# Side-chain swaps in a nanobody against a Bacteroidales AraC family transcriptional regulator

Target sequence: MDNGLTRDRTAEMIGTNRTYLSRVINEKTGMSFVNYLNSYRIEKALEILSDTDDDTPLKAIGPAVGFSSMSTFYKLFQEKVGMTPTKYRQKIIEISKNDNLTKSA

Starting nanobody (VHH) sequence: QVQLVESGGGLVQAGGSLRLSCAASGFTNNVLRMAWYRQAPGKEREWVAAIFIRGGKTRYADSVKGRFTISRDNAKNTVYLQMNSLKPEDTAVYYCNVKTIGPNGVILDYWGQGTQVTVSA

Structure prediction before any mutation:
């Protein structure tokens, strides 16, 4: 077998696997896990905010879904949703009121 | 380009069932809520059912509760209205409505062309 080709393939596989594993472990233990977990937390917050019968105060929603920082909660919510949690709740209420209106000609 | 295409309408006898579909395409992101409305001849359009995309909360007009079920296929970006125990008073053109979160948090409305549902006695 070609010694140079075999060595290049082995180095690429080992390098790729080691780099990938180290990146995954680092992400899983710090950076990637936090971002993944925060996406899940934002989805849980949306469930609360979309329920017009749930009047949980905004200051309590972040902690309830696992954020320790309100600034991180608001920032990530606005990035993923396109508006603040306050505005989102207001819009859900507005839309739900309009949906409840049934008009007869 | 945003498009909403309703299908599944038709003629059915009272007590029968129909399933409406609304296929949504061209949305880039931030769909907030999908809904069904209906308009009978000579009447104003009325809301029937809605589903909020985040959280999956569903809501129904009193006139259809227990008979109609709204659902969504996340993979296809399609919303359905299962209509059971149909009555002649359900006869209407059924419209799909989608609300999105647009730039600067502005809510944008989109409407389909409608699909006719006719329920005979």
């Amino acid at each position: 077998m070609d010694n140079g080709l075999t060595r290049d393939r082995t180095a690429e596989m080992i390098g790729t696997n080691r780099t990938y594993l180290s990146r995954v472990i680092n992400e899983k233990t710090g950076m990637s896990f936090v971002n993944y977990l925060n996406s899940y937390r934002i989805e849980k917050a949306l469930e609360i905010l979309s329920d017009t019968d749930d009047d949980t105060p905004l200051k309590a929603i972040g902690p309830a879904v696992g954020f320790s920082s309100m600034s991180t909660f608001y920032k990530l919510f606005q990035e993923k949703v396109g508006m603040t949690p306050t505005k989102y709740r207001q819009k859900i209420i507005e839309i739900s009121k309009n949906d409840n209106l049934t008009k007869s000609a | 380009q945003v498009q909403l295409v309703e299908s599944g309408g038709g003629l059915v006898q009272a007590g029968g069932s129909l399933r409406l579909s609304c296929a949504a395409s061209g949305f880039t992101n931030n769909v907030l809520r999908m809904a069904w409305y209906r308009q009978a001849p000579g009447k104003e359009r009325e809301w029937v059912a809605a589903i909020f995309i985040r959280g999956g909360k569903t809501r129904y007009a009193d006139s259809v509760k227990g008979r109609f079920t709204i659902s969504r296929d996340n993979a296809k970006n399609t919303v359905y209205l299962q209509m059971n125990s149909l009555k002649p008073e359900d006869t209407a053109v059924y419209y799909c409505n989608v609300k999105t979160i647009g730039p600067n948090g502005v809510i944008l409305d989109y409407w389909g062309q409608g699909t006719q549902v006719t329920v005979s006695a």

The site on the regulator combined an acidic stretch from E43 to D53 with a largely helical surface bearing M83, Y88, I92, I95 and D99. In the starting design, CDR2 met the acidic stretch, and all three CDRs contacted the helical surface. Residues are numbered sequentially along each chain, not by an antibody scheme.

All structures and binding outcomes here were computed, and none was measured. Each trial made one swap in the template, meaning the best design up to that point.

## Trial 1: K57->Q

K57->Q in CDR2 was predicted to be harmless, but offered no gain and was not kept. Lysine had formed a salt bridge with target D51, whereas glutamine rested against target S50. New contacts from binder N30 and I101 to target V81 may have offset the loss.

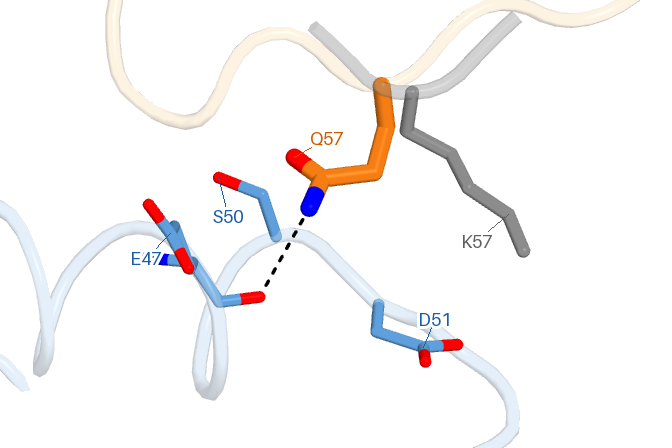
K57->Q with the old side chain in gray, the new one in orange, and target E47, S50 and D51 in blue. Only one of the repeated predictions is pictured each time, with dashes for its possible hydrogen bonds; the text follows the consensus of the predictions, so the two can differ.

## Trial 2: R59->I

Computed binding held steady with R59->I in CDR2, and the template stayed. Hydrogen bonds to target N100 and the S96 backbone gave way to packing against target D99. Meanwhile, binder K57 switched its salt bridge from target D51 to D53.

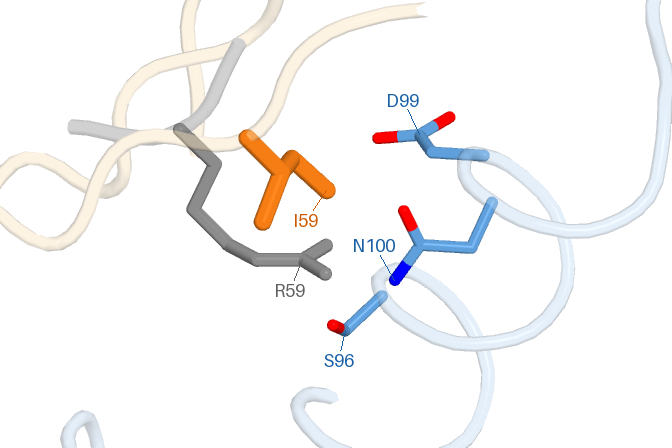
R59->I with target S96, D99 and N100.

## Trial 3: R54->N

The CDR2 swap R54->N left computed binding about level and was set aside. Asparagine lost the salt bridge to target E43 but still touched L46 and added a hydrogen bond to Y88, plausibly an even exchange.

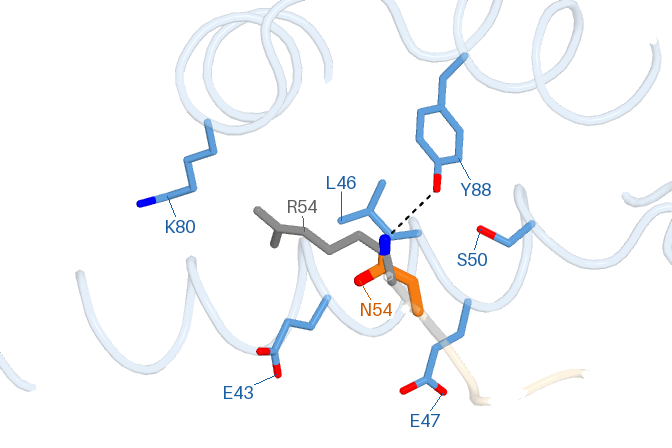
R54->N with target E43, L46 and Y88.

## Trial 4: F52->D

F52->D, also in CDR2, was predicted to be harmless and was not adopted. The ring had lain against target I92 and I95, while aspartate only grazed S50 and I92. New salt bridges from binder K57 and R59 to target D53 and D99, respectively, may have compensated for the lost hydrophobic contact.

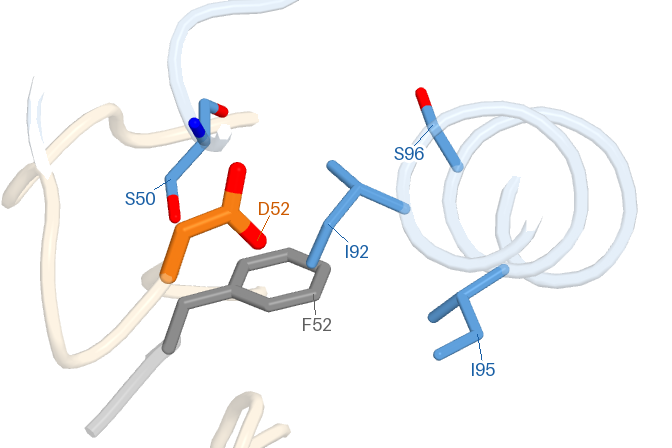
F52->D with target S50, I92 and I95.

## Trial 5: N30->S

N30->S in CDR1 made no clear difference to computed binding, so the template stood. Asparagine had only brushed target K80 and V81, and serine found no lasting partner, suggesting there was little to lose.

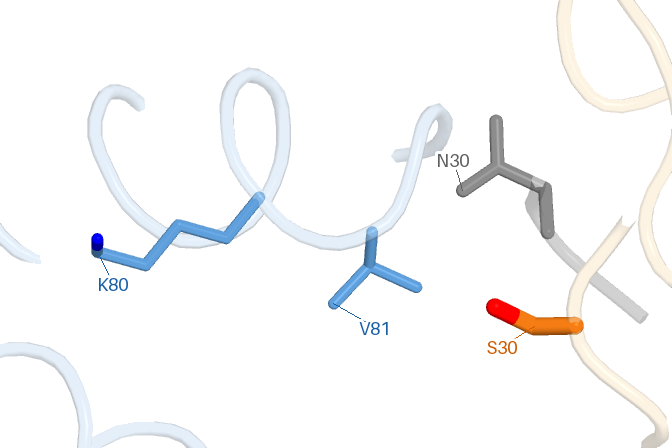
N30->S with target K80 and V81.

## Trial 6: G55->D

Predicted to be harmless, G55->D in CDR2 was not carried forward. Glycine had scarcely reached target E47. Aspartate packed against target S50 but brought its negative charge near D51, so repulsion may have cancelled the benefit.

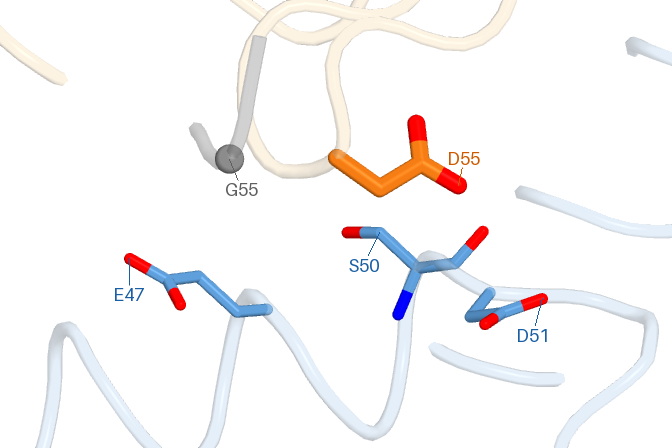
G55->D with target E47, S50 and D51.

## Trial 7: R59->K

With R59->K, computed binding was essentially unchanged, and arginine stayed. Lysine hydrogen-bonded to target T52 instead of S96 and N100. As with isoleucine, the original bonds appeared replaceable.

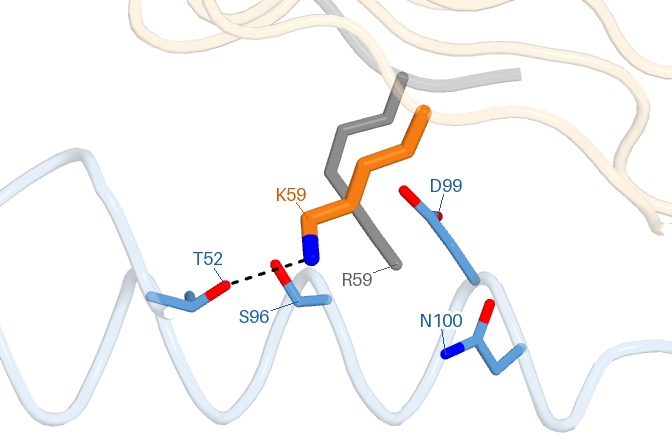
R59->K with target T52, S96 and N100.

## Trial 8: N30->R

Computed binding went up with N30->R, which entered the template. In place of faint contacts with target K80 and V81, the long, positive side chain formed a salt bridge with E43 and lay against L46. Binder R54 also gained contact with target E47, and binder K57 paired with target D53. Broader engagement of the acidic stretch was a plausible cause.

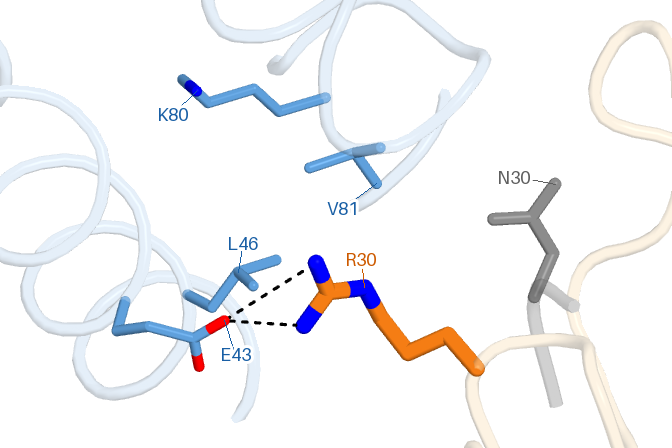
N30->R with target E43, L46, K80 and V81.

## Trial 9: R33->S

R33->S in CDR1 was predicted to be harmless and was not retained. Arginine had packed against target I95 and formed a salt bridge with D99, and serine made no stable contact. The contacts did not explain why this loss was tolerated.

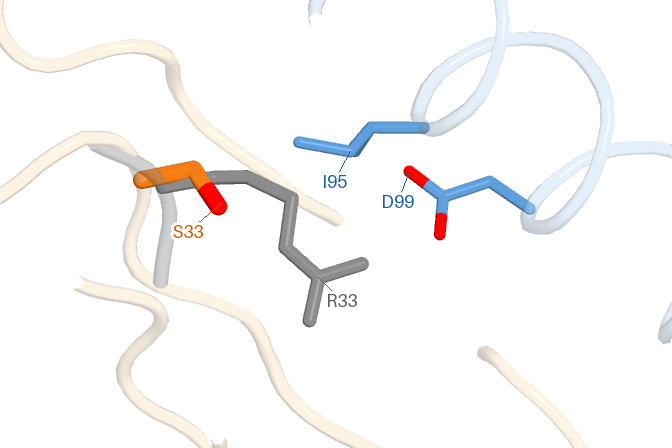
R33->S with target I95 and D99.

## Trial 10: R33->F

Computed binding went down sharply with R33->F, and the swap was rejected. Whereas arginine had engaged target I95 and D99, this variant could not be placed with confidence. Lost charge alone seemed an insufficient reason, since serine had been tolerated.

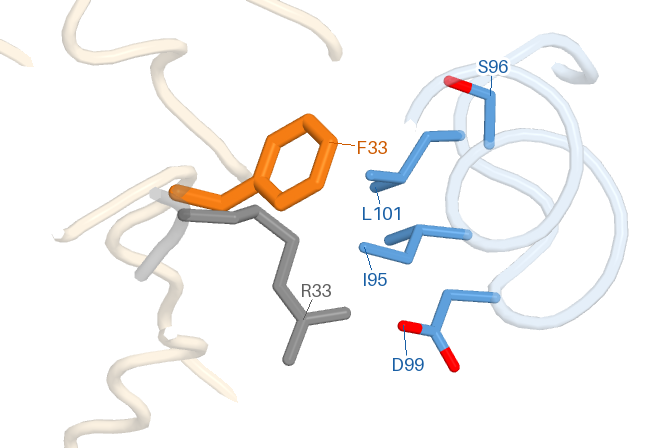
R33->F with target I95, S96 and D99.

## Trial 11: R54->L

R54->L was predicted to be harmful and was dropped. Leucine kept contact with target L46 and gained a backbone hydrogen bond to S50, but lost the E43 salt bridge and E47 packing. Binder R30 also lost its bridge to target E43, and binder I101 its packing against target Y88. These wider losses may explain why leucine fared worse than asparagine had in the earlier template.

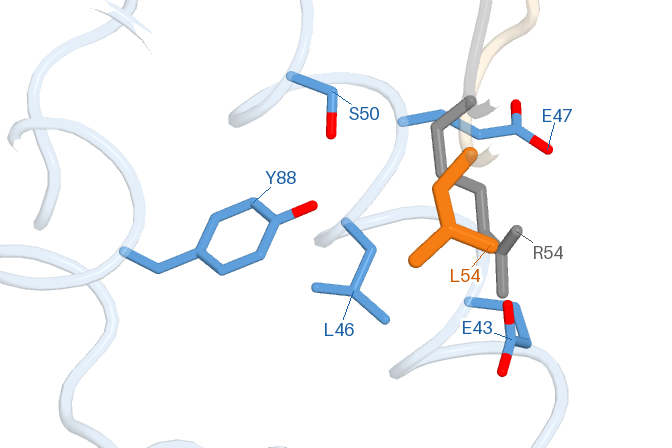
R54->L with target E43, L46, E47 and S50.

## Trial 12: G55->S

G55->S was predicted to be helpful and joined R30 in the template. Where glycine had no persistent contact, serine hydrogen-bonded to the target S50 backbone and nestled against S50 and D51. Binder R54 also gained a salt bridge with target E47. A small, neutral hydroxyl probably suited this acidic edge because it added contact without aspartate's repulsion.

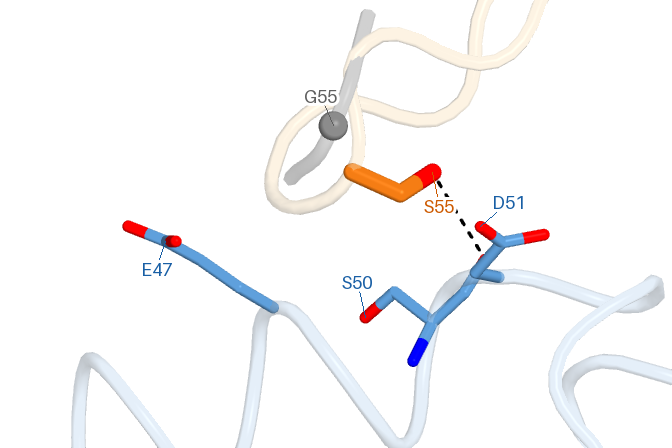
G55->S with target E47, S50 and D51.

## Trial 13: R33->N

The swap R33->N was predicted to be very harmful and was discarded. Arginine had contacted target I95 and paired with D99, but asparagine yielded no reliable binding arrangement. Why it differed so much from serine, tested in an earlier template, remained unclear.

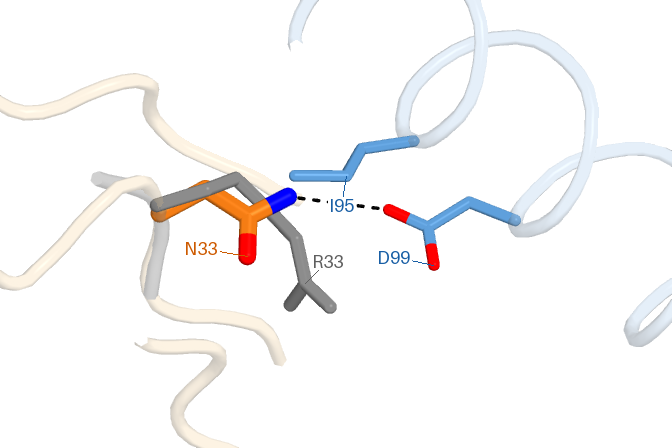
R33->N with target I95 and D99.

## Trial 14: L32->F

L32->F in CDR1 sent computed binding far down, so leucine stayed. Leucine had rested on target Y88, whereas the ring met I92 and I95, and neighbouring binder R33 lost its packing against target D99. Although hydrophobic, phenylalanine may have been too bulky for leucine's place.

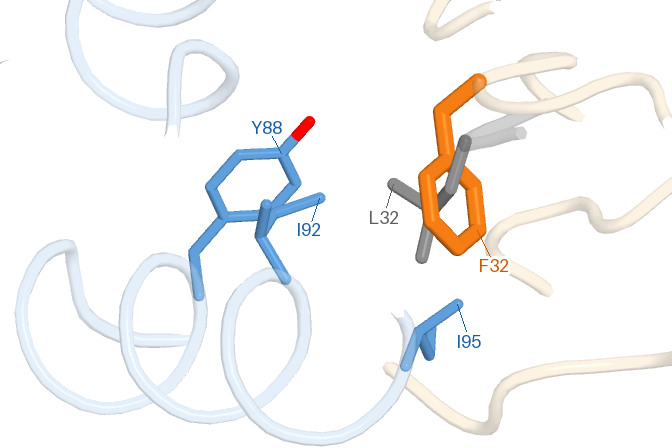
L32->F with target Y88, I92 and I95.

## Trial 15: R30->E

Computed binding hardly moved with R30->E, and arginine was retained. Glutamate lost the bridge to target E43 and only skimmed L46 and Y88, while binder R54 lost both its salt bridges. New contacts from binder L32 to target I95 and from the binder S55 backbone to target S50 may have compensated. Positive charge at position 30 thus appeared dispensable in this template.

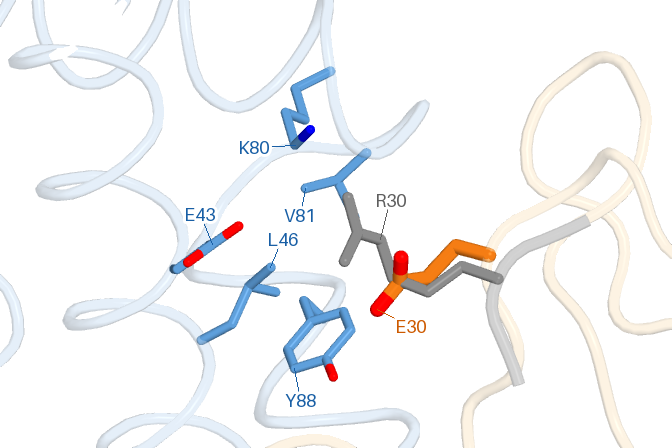
R30->E with target E43, L46 and Y88.

## Trial 16: L32->W

L32->W was predicted to be strongly harmful and was not kept. Tryptophan exchanged target Y88 for S50, I92 and I95, hydrogen-bonding to the S50 backbone. The nanobody shifted, and its R30 and R33 lost their packing, consistent with crowding by a large ring.

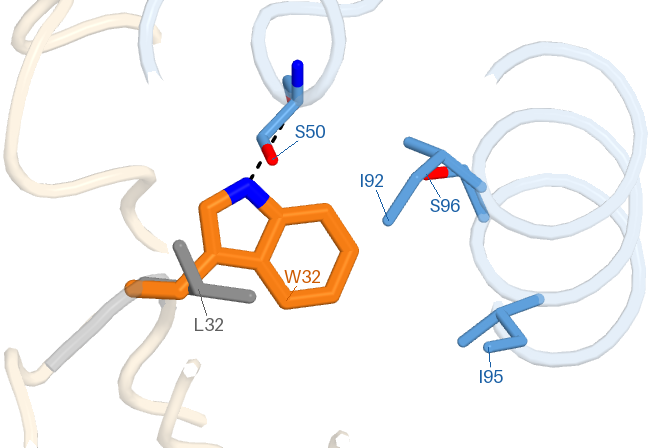
L32->W with target S50, I92 and I95, and the old binder superposed on the new pose.

## Trial 17: R54->P

With R54->P, computed binding went up, and this design became the template. Proline gave up salt bridges to target E43 and E47 but kept the packing against L46 and E47. Its neighbours gained hydrogen bonds, from the binder I53 backbone to target Y88 and from the binder S55 backbone and side chain to target S50. Proline restricts backbone motion and may have held CDR2 in a favorable shape, as asparagine and leucine in earlier templates perhaps could not.

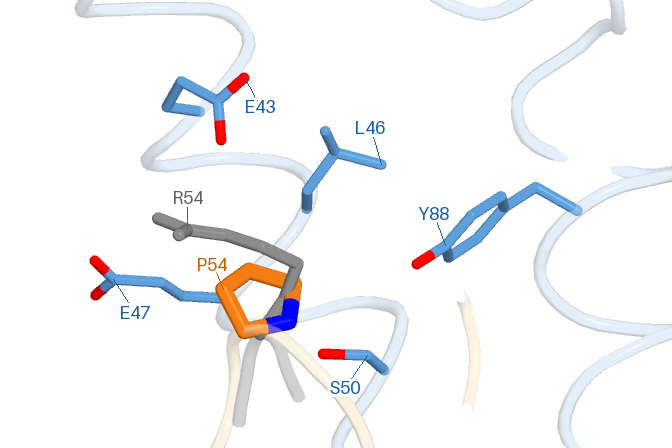
R54->P with target L46, E47, S50 and Y88.

## Trial 18: L32->Y

Computed binding went down steeply with L32->Y, leaving the template as it was. Like the other aromatic residues tried here, tyrosine contacted target I92 and I95 instead of Y88, again suggesting a poor fit for a ring.

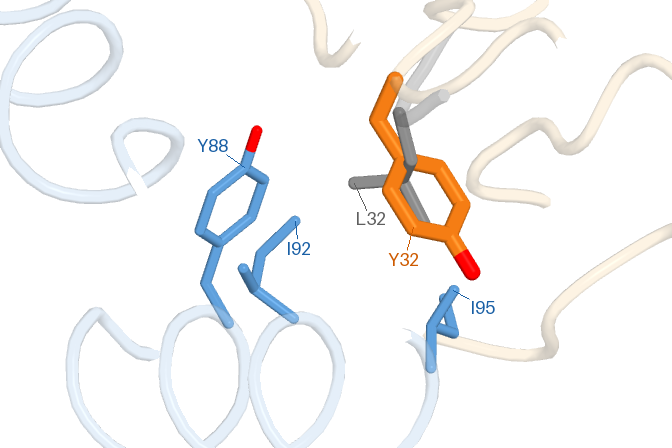
L32->Y with target Y88, I92 and I95.

## The combined design: N30->R/R54->P/G55->S

The best design carried these three swaps. Its predicted binding was far better than that of the starting nanobody, and its interface was modelled with confidence.

Final sequence: QVQLVESGGGLVQAGGSLRLSCAASGFTNRVLRMAWYRQAPGKEREWVAAIFIPSGKTRYADSVKGRFTISRDNAKNTVYLQMNSLKPEDTAVYYCNVKTIGPNGVILDYWGQGTQVTVSA

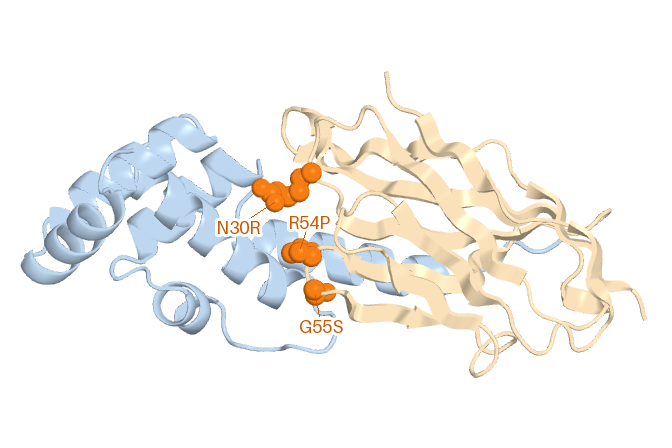
The final complex, with the target in pale blue, the binder in pale orange and the side chains of N30->R/R54->P/G55->S as orange spheres.

Along the target's acidic stretch, the predictions favored a rigid proline at binder position 54 against target L46 and E47, and a small, neutral hydrogen-bonding serine at 55 against target S50. Arginine at binder position 30 reached target E43 and L46, although its charge was not essential. Binder positions 52, 57 and 59 contributed contacts but tolerated the swaps tried.

On the helical surface, the predictions favored leucine at binder position 32 against target Y88, and keeping arginine at 33 against target I95 and D99, with serine tolerated there. Binder W47, K99, I101 and I107 completed this face but were never varied. The choices to avoid, as modelled, were aromatic rings at binder position 32, phenylalanine or asparagine at 33, and leucine at 54.